# Minibinder substitutions against FRQ1

The target was the FRQ1 protein from Symbiodiniaceae.

Target sequence: MLFASCMACKHSVPSCNSSCSQGQAWPAWGSSAPSSEARAASFSSESSDDERKSKKERLRELVHKFTAEALKGVDCTVVERKTLGRVEAVYKLDPSVSWLKFSSSSGTLLAAVQLPWISRLTSLQHLPVYEQEDLLGKSSSDVGRSILVSSGGSHADAGRVPQSVTLVMKDAKEMERFLTCVEVLRLYAAMDAPM

Starting binder: SKKEDGTFLKIIQELLEYLDFDDFDEEEYKEFYSLFTKAFKEFMKQNGGGFTPENSQKFIKYIQSNPKLKKKMKRMLDRFLSDVFDDIKKKQ

This is the structural model for those sequences.
């Protein structure tokens, strides 16, 4: 059986000072082939490099717009845990990108989620139906635009752990934007946080 | 629930796919990928082989407990978001 590499890992490197290989996947010449493992989840050609860079810019722009809006405050609906009542609210990201706070239209703080400590961030669609109903009420049409955000405060008192926040977004597109951008921001916050 | 939520993994995959040699040299990229892949495989082994939404925080804590991997993740995210945060801080 042939073990010849079929990948064109020796892409031209006129701008590479060390004459290192570039492109999507290459065999490791000196060490065990971590380059092929680095590219195992995405095989790509030279044209895929341009598409990958375009996707990177699109994601950055999405996070940039979301962050700028969240610093000013974004309208949303919070579902009150005990009553399942809908409360008009505003979420705000603090300038240090550490907290996401939910306040009522009157300014009362309803919840605060610390980004490094988020334990759940998910669409309600991914939850069992009984849990969806516990969070939204029976036969709710809001599931497709609803989010569960939970902050794990294990360092707090056992009876003082921050409650989950259930959000109903304007539409599914807003829900997906929130999920995507908050995942990026919470990952950043977690890597920036001290141990 | 035992259903997989793909949002966290999708974001991780997209961030890993967006890395290129213009942002990292080849040896730094190889080391990061090796550390991340090892950590992910060890985490999956310890947590029953599946990745669920409940596991995302546990995995983040697992990364945080590996100082070398945490540092490389932070560097990647700093480079990805640097203009976003610089613009925000200047306008505050």
């Amino acid at each position: 059986m042939l073990f010849a590499s079929c990948m064109a890992c020796k892409h031209s490197v006129p701008s590479c000072n060390s004459s290192c290989s570039q492109g999507q996947a290459w065999p490791a010449w000196g060490s065990s082939a971590p380059s092929s493992e680095a590219r195992a989840a995405s095989f790509s050609s030279e044209s895929s490099d341009d598409e990958r860079k375009s996707k990177k810019e699109r994601l950055r722009e999405l996070v940039h717009k979301f962050t700028a809006e969240a610093l000013k405050g974004v309208d949303c609906t919070v579902v009150e845990r005990k009553t399942l009542g809908r409360v008009e609210a505003v979420y705000k990201l603090d300038p240090s990108v550490s907290w996401l706070k939910f306040s009522s239209s009157s300014g009362t703080l309803l919840a605060a989620v610390q980004l490094p400590w988020i334990s759940r961030l998910t669409s309600l669609q991914h939850l069992p139906v009984y849990e969806q109903e516990d969070l939204l009420g029976k036969s709710s049409s809001d599931v497709g635009r609803s989010i569960l955000v939970s902050s794990g405060g294990s360092h707090a008192d056992a009876g003082r752990v921050p409650q989950s926040v259930t959000l109903v977004m304007k539409d599914a597109k807003e829900m997906e934007r929130f999920l995507t951008c908050v995942e990026v921001l919470r990952l950043y916050a977690a890597m920036d946080a001290p141990m | 629930s035992k259903k997989e939520d793909g949002t966290f993994l999708k974001i991780i995959q997209e961030l890993l796919e967006y890395l290129d040699f213009d942002d990292f040299d080849e040896e730094e990229y190889k080391e990061f990928y090796s550390l991340f892949t090892k950590a992910f495989k060890e985490f999956m082994k310890q947590n029953g082989g599946g990745f669920t939404p409940e596991n995302s925080q546990k995995f983040i804590k697992y990364i945080q407990s590996n100082p070398k991997l945490k540092k490389k993740m932070k560097r990647m995210l700093d480079r990805f978001l640097s203009d976003v945060f610089d613009d925000i801080k200047k306008k505050q």

All structures and binding effects described here were predicted by computation rather than measured.

## Design 1

The substitutions F21Y and E26V left the predicted hold on the target about as tight as that of the starting binder, which remained the template. Tyr21 in helix 1 reached target Arg52, whereas Phe21 had no stable partner, and Val26 in helix 2 only grazed target Ser36. Binder Asp22 also gained a salt bridge to target Lys56, but these additions apparently counted for little.

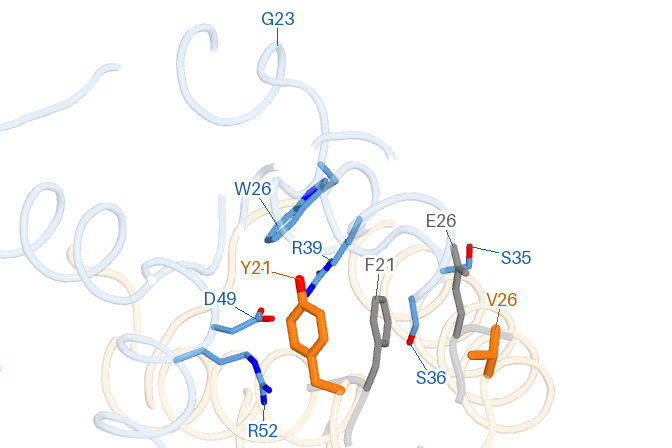
F21Y and E26V near target Ser36 and Arg52, with old side chains gray, new ones orange and target residues blue. Only one of the repeated predictions is pictured each time, with dashes for its possible hydrogen bonds; the text counts only contacts that most of the models share.

## Design 2

The S56Q, F80Q, F85M variant was compared with the template, and its predicted binding was judged worse. Gln56 lost the serine's hydrogen bond to target Arg186. In helix 4, Gln80 traded aromatic packing against target Lys56, Leu59 and Arg60 for a backbone hydrogen bond to Arg60, while Met85 kept target Val97 and Tyr188 and added Leu185. Lost nonpolar contact at position 80 may have contributed.

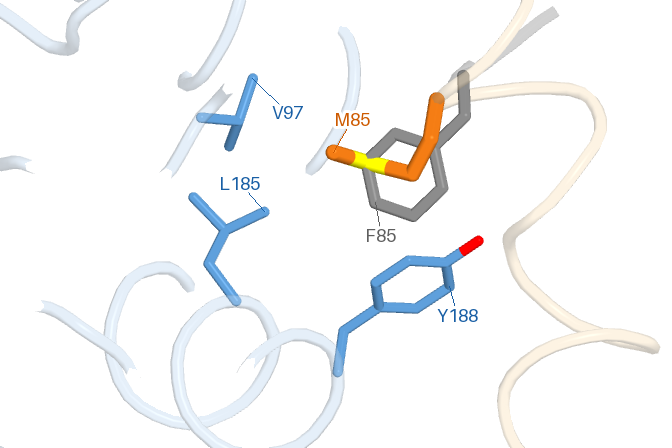
F85M beside target Val97, Leu185 and Tyr188.

## Design 3

With F8A and Y33N, modelled binding deteriorated. Ala8 still met target Glu183, now with a backbone hydrogen bond, but offered far less surface than phenylalanine. Asn33 lost the tyrosine's faint contact with target Pro34, and the binder shifted, giving up contacts with target Leu179 and Arg186. Removing the Phe8 ring was a plausible cause, though it was not tested alone.

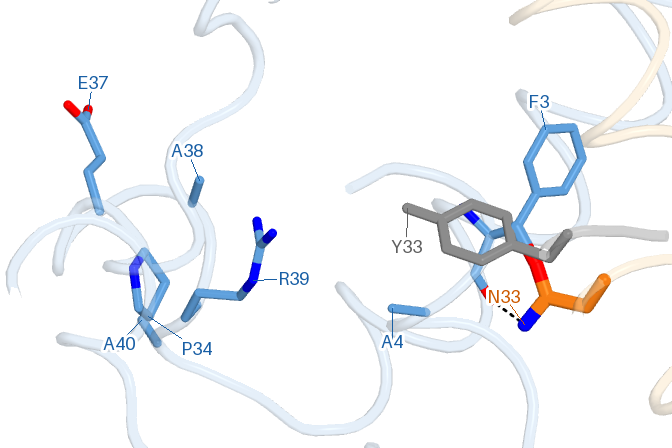
Y33N near target Pro34, Glu37 and Arg39.

## Design 4

The binder with Q57Y, K61R and D78F was expected to bind more avidly than the template, and took its place. In helix 3, Tyr57 kept the glutamine's contacts with target Ile118 and Ser119 and added Trp117. Arg61, replacing an unengaged lysine, lay against target Trp117 and hydrogen-bonded to the backbone of target Pro116. In helix 4, Phe78 rested on target Tyr188, which the aspartate had only brushed. Flat aromatic and guanidinium groups suit such ring-bearing surfaces, so any of the three could have helped.

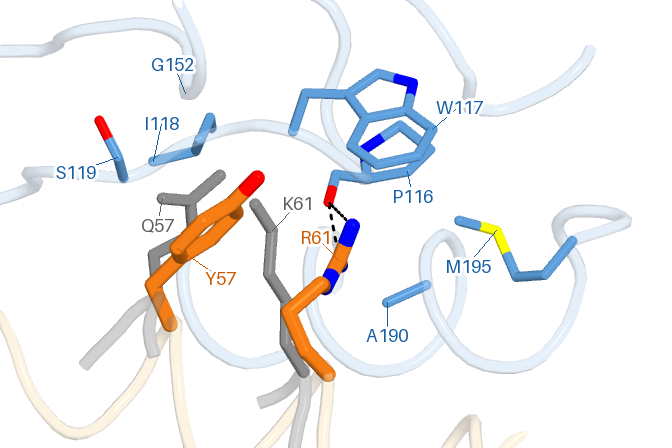
Q57Y and K61R beside target Pro116, Trp117, Ile118 and Ser119.

## Design 5

The computed outcome for K2R and K70Q, relative to the new template, was a wash, and neither was kept. Position 2 found no lasting partner with either residue. Gln70 preserved the lysine's packing against target Met191 and its hydrogen bond to the Ala193 backbone, adding another to the Met191 backbone. These contacts seemed not to require a positive charge.

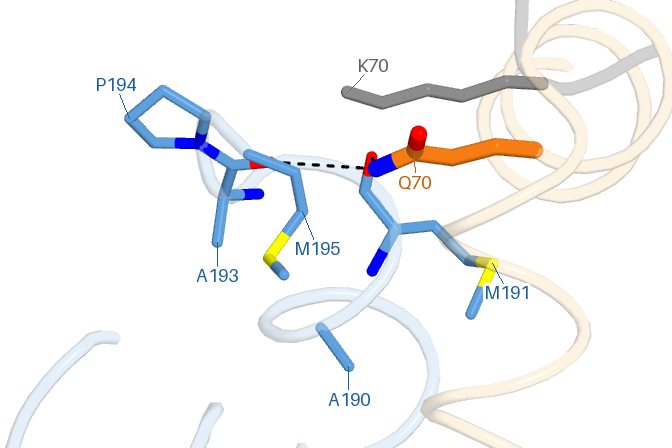
K70Q beside target Met191 and Ala193.

## Design 6

K2Y and R61H made the modelled hold neither appreciably tighter nor looser, so the template stayed. Tyr2 skimmed target Arg120 and Pro128. The shorter His61 lost the hydrogen bond to target Pro116 and most contact with Trp117. New contacts elsewhere, including a salt bridge from binder Asp20 to target Lys56, may have compensated.

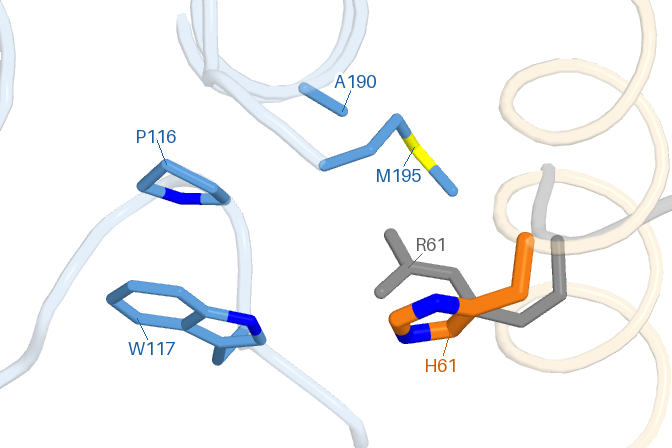
R61H near target Pro116 and Trp117.

## Design 7

The Y33W, E54D, F78I variant was judged roughly equivalent to the template in predicted binding and was not adopted. Trp33 settled against target Trp29 and Ala33, a region the tyrosine had only skirted. Asp54 retained the salt bridge to target Arg120, and Ile78 still covered target Tyr188, suggesting tolerance for similar chemistry. Binder Tyr57, however, lost target Trp117 and Ile118, perhaps offsetting any benefit.

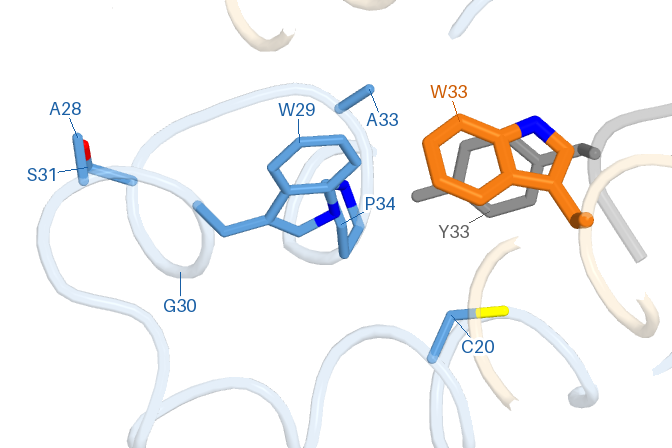
Y33W beside target Trp29, Gly30 and Ala33.

## Design 8

With E4N and Y33Q, predicted binding persisted essentially unchanged, and the template was retained. Glu4 had lightly touched target His126, as Tyr33 had target Ala28, Gly30 and Ser31. Neither replacement made a stable contact, so those glancing interactions were probably dispensable.

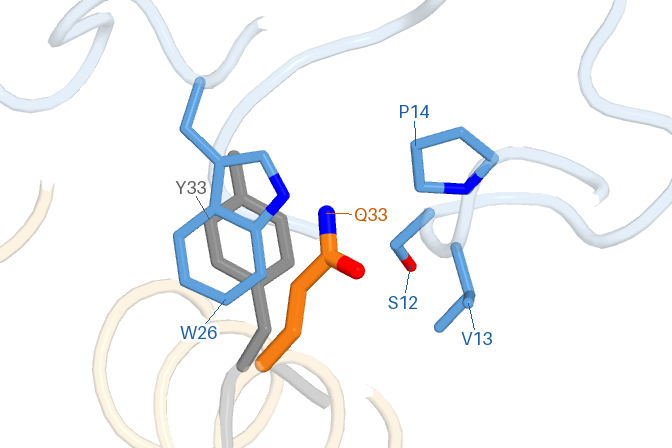
Y33Q, with the old binder overlaid on the new pose, near target Val13, Pro14 and Trp26.

## Design 9

The binder carrying L15I and E26K was predicted to bind more avidly, and became the template. The local contacts did not explain this well. Ile15 added only a faint touch on target Leu59 to the existing one on Leu187, and Lys26 lost the glutamate's hydrogen bond to target Ser36. The benefit may have come from repositioning, which brought binder Lys3, Tyr18 and Phe21 against target His126, Glu57 and Lys53, respectively.

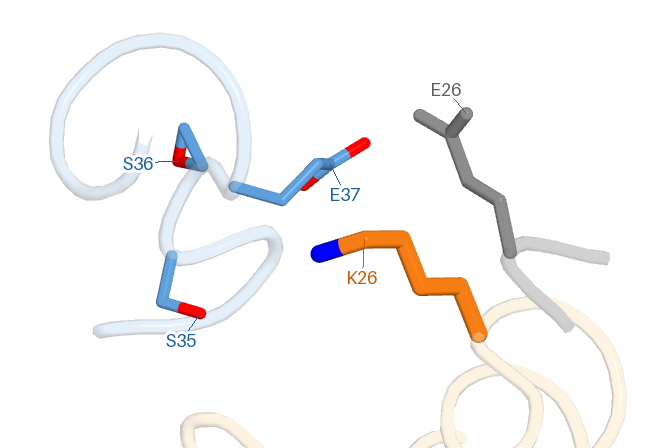
E26K near target Ser35, Ser36 and Glu37.

## Design 10

For F8L and L81F, the predicted outcome against the updated template was a loss. Leu8 kept the phenylalanine's partners, target Glu183 and Leu187. Leu81 had sat among target Val63, Leu185 and Tyr188, whereas Phe81 exchanged the last two for Leu59, Arg60 and Val184. The ring may have been too bulky for the leucine's site, and in the shifted complex binder Tyr18 lost its hydrogen bond to target Arg60.

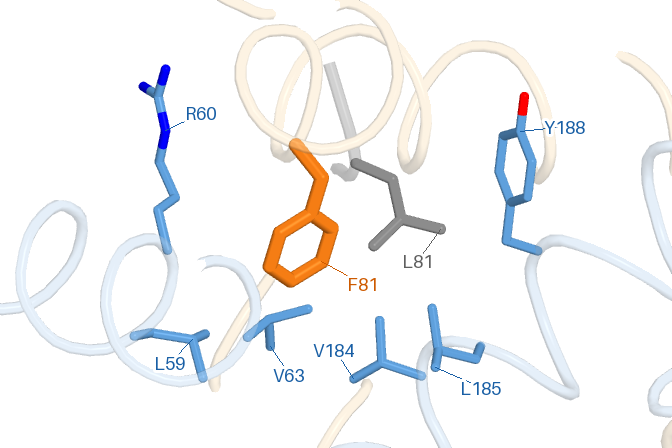
L81F among target Leu59, Val63, Val184 and Tyr188.

## Design 11

P53K and K70Q loosened the computed hold on the target. Lys53 hydrogen-bonded to the backbone of target Leu121, where proline had only brushed Ser119 and Thr122, and Gln70 again maintained contact with target Met191 and Ala193. Elsewhere, packing against target His126, Glu183 and Ile118 was reduced. Because K70Q was tolerated in design 5, removing the helix 3 proline was the likelier cause.

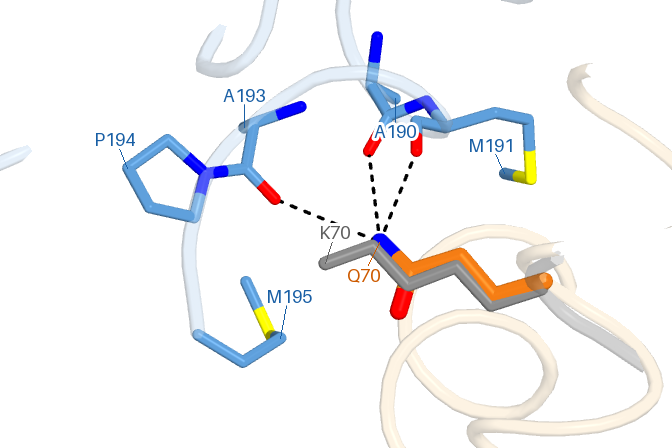
K70Q beside target Ala190, Met191 and Ala193.

## Design 12

When the K26E, S56N variant was set against the template, its modelled binding was judged worse. The restored Glu26 gained contact with target Ser35, while Asn56 lost the serine's hydrogen bond to target Arg186. Binder Arg61 also released target Pro116. Both bonds had disappeared without penalty in design 6, so reversing E26K may have mattered more.

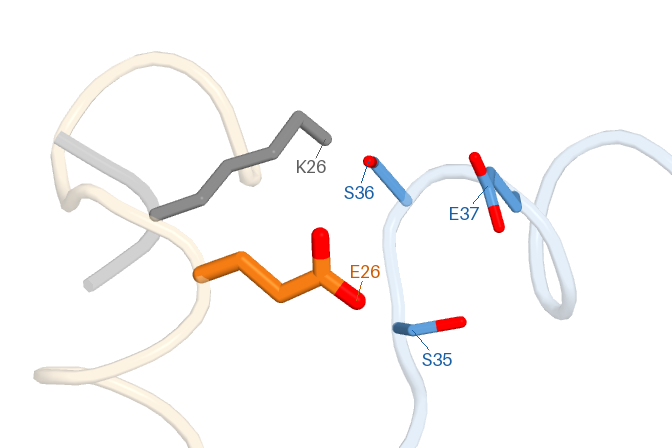
K26E near target Ser35, Ser36 and Glu37.

## Design 13

With Y57L and L81F, predicted binding deteriorated sharply. Leu57 kept target Ser119 but lost the tyrosine's contact with Ile118. Phe81 again abandoned target Leu185 and Tyr188, lying against Val63 and Val184. The repeat strengthened the case for a poor fit at position 81, possibly compounded by the smaller side chain at 57.

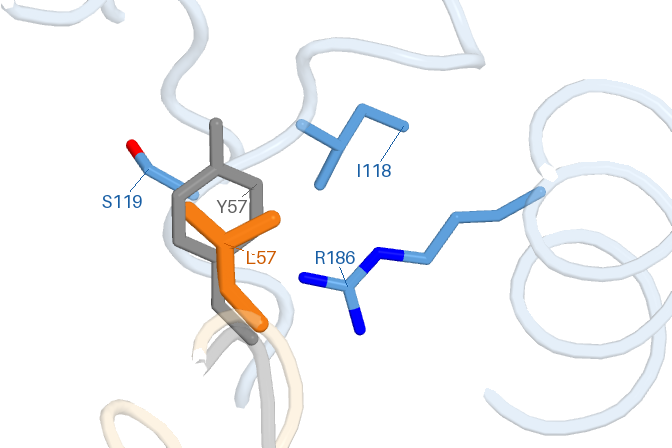
Y57L, with the old binder overlaid on the new pose, near target Ile118, Ser119 and Arg186.

## Design 14

The binder with S56N, F80Y and D86E was expected to bind about as avidly as the template, which stayed in place. Tyr80 preserved the phenylalanine's packing against target Leu59, Arg60 and Val184 and added hydrogen bonding to Arg60, so either ring appeared suitable. Position 86 remained unengaged. Asn56 again lost the bond to target Arg186, a cost that was presumably small or offset.

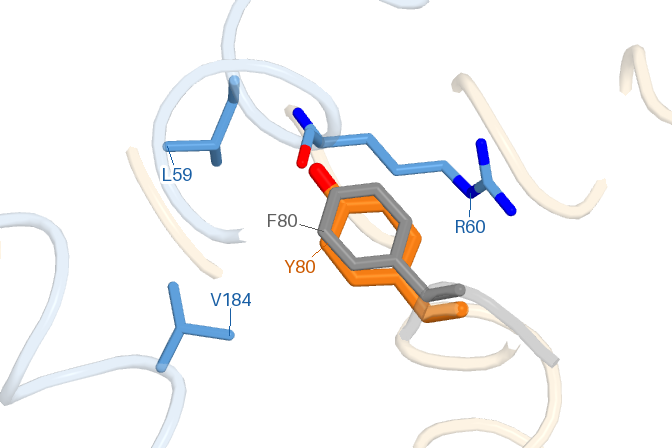
F80Y beside target Leu59, Arg60 and Val184.

## Design 15

The computed outcome for E17K, Y18Q and L77R was a large loss. The variant could not be placed reliably, leaving only the template's contacts as evidence. Glu17 had grazed target Lys56, Tyr18 had engaged target Glu57 and Arg60, and Leu77 had nestled against target Leu187 and Tyr188. Introducing charge at that hydrophobic patch was a likely problem, although the helix 1 substitutions could also have hurt.

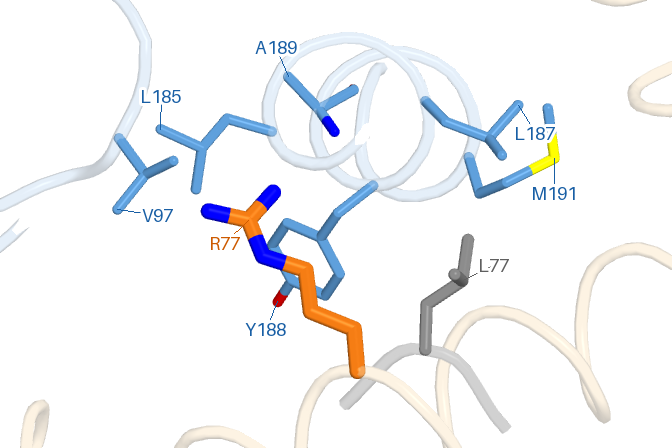
L77R, with the variant overlaid on the template's pose, near target Leu187, Tyr188 and Met191.

## Design 16

L9K, Y57I and L81Y made the predicted hold much looser, and no dependable arrangement of the complex emerged. Leu9 had made only marginal contact with target Trp29, but Tyr57 had covered target Ile118 and Ser119, and Leu81 had fitted among target Val63, Leu185 and Tyr188. As in design 13, removing a ring at 57 while adding one at 81 probably disturbed both patches.

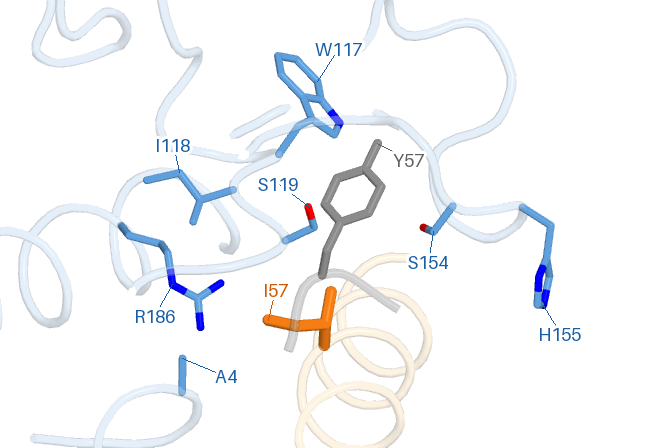
Y57I near target Trp117, Ile118 and Ser119.

## Design 17

The E14S, I15L, D83Q variant was judged worse than the template in computed binding. Ser14 lost the glutamate's salt bridge to target Arg58 and most contact with Leu59, and Leu15 no longer brushed that leucine. Gln83 stayed against target His64 but lost the aspartate's salt bridge to target Arg60. Acidic partners seemed to suit this basic helix, although the reversal at position 15 could have shared the blame.

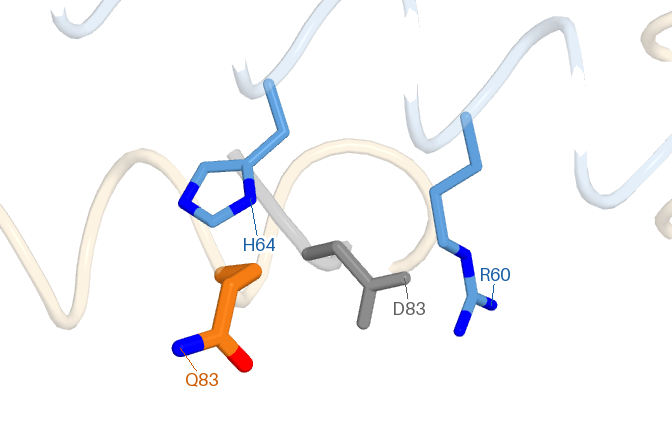
D83Q beside target Arg60 and His64.

## Design 18

With K3E, Q13T and I88D, modelled binding deteriorated. Thr13 turned a faint contact with target Trp29 into packing and a hydrogen bond. However, Glu3 largely withdrew from target His126, and Asp88 lost the isoleucine's contact with target Pro95. A short, charged side chain was probably a poor match for that nonpolar ring.

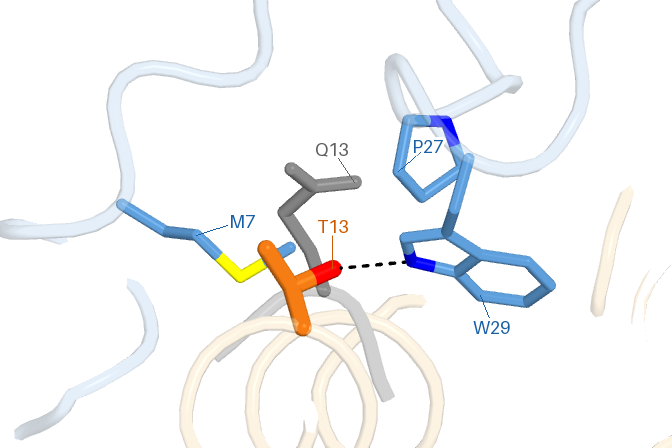
Q13T near target Met7, Pro27 and Trp29.

## The best design and what the predictions favored

Design 9 was the best overall, with predicted binding far better than that of the starting binder. It carried L15I, E26K, Q57Y, K61R and D78F.

Final binder: SKKEDGTFLKIIQEILEYLDFDDFDKEEYKEFYSLFTKAFKEFMKQNGGGFTPENSYKFIRYIQSNPKLKKKMKRMLFRFLSDVFDDIKKKQ

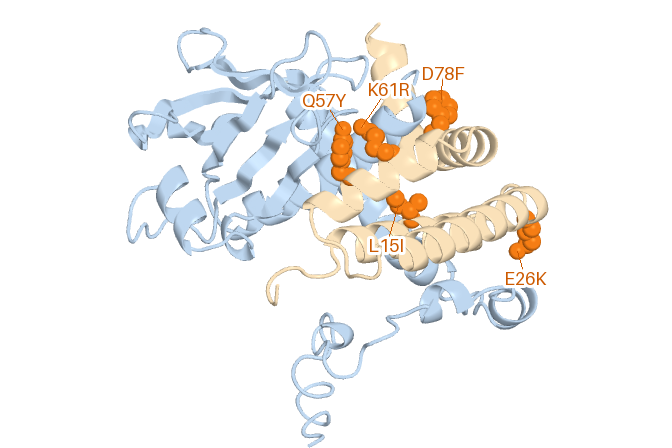
The final complex, with the target pale blue, the binder pale orange and side chains that differ from the start as orange spheres.

The predictions favored a hydrophobic face on binder helix 4, where Leu77, Phe78, Phe80, Leu81 and Phe85 covered target Leu59, Val63, Val97, Val184, Leu185, Leu187 and Tyr188. Leucine appeared best at 81, while 78 tolerated isoleucine and 80 tyrosine. On helix 3, the favored combination placed aromatic Tyr57 and long, basic Arg61 along target Pro116 to Ser119, although histidine was tolerated at 61.

Around this core, binder Phe8 and Tyr18 supplied aromatic packing, and acidic Glu14 and Asp83 paired with target Arg58 and Arg60. Binder Ile15, Lys26 and Pro53 seemed worth keeping despite little direct contact.

The predictions disfavored designs with a ring at binder position 81, an aliphatic residue at 57, a smaller residue at 8, glutamine at 80, charge at 77 or 88, or neutral residues at 14 and 83. Because substitutions always came in groups, each of these preferences remained an inference.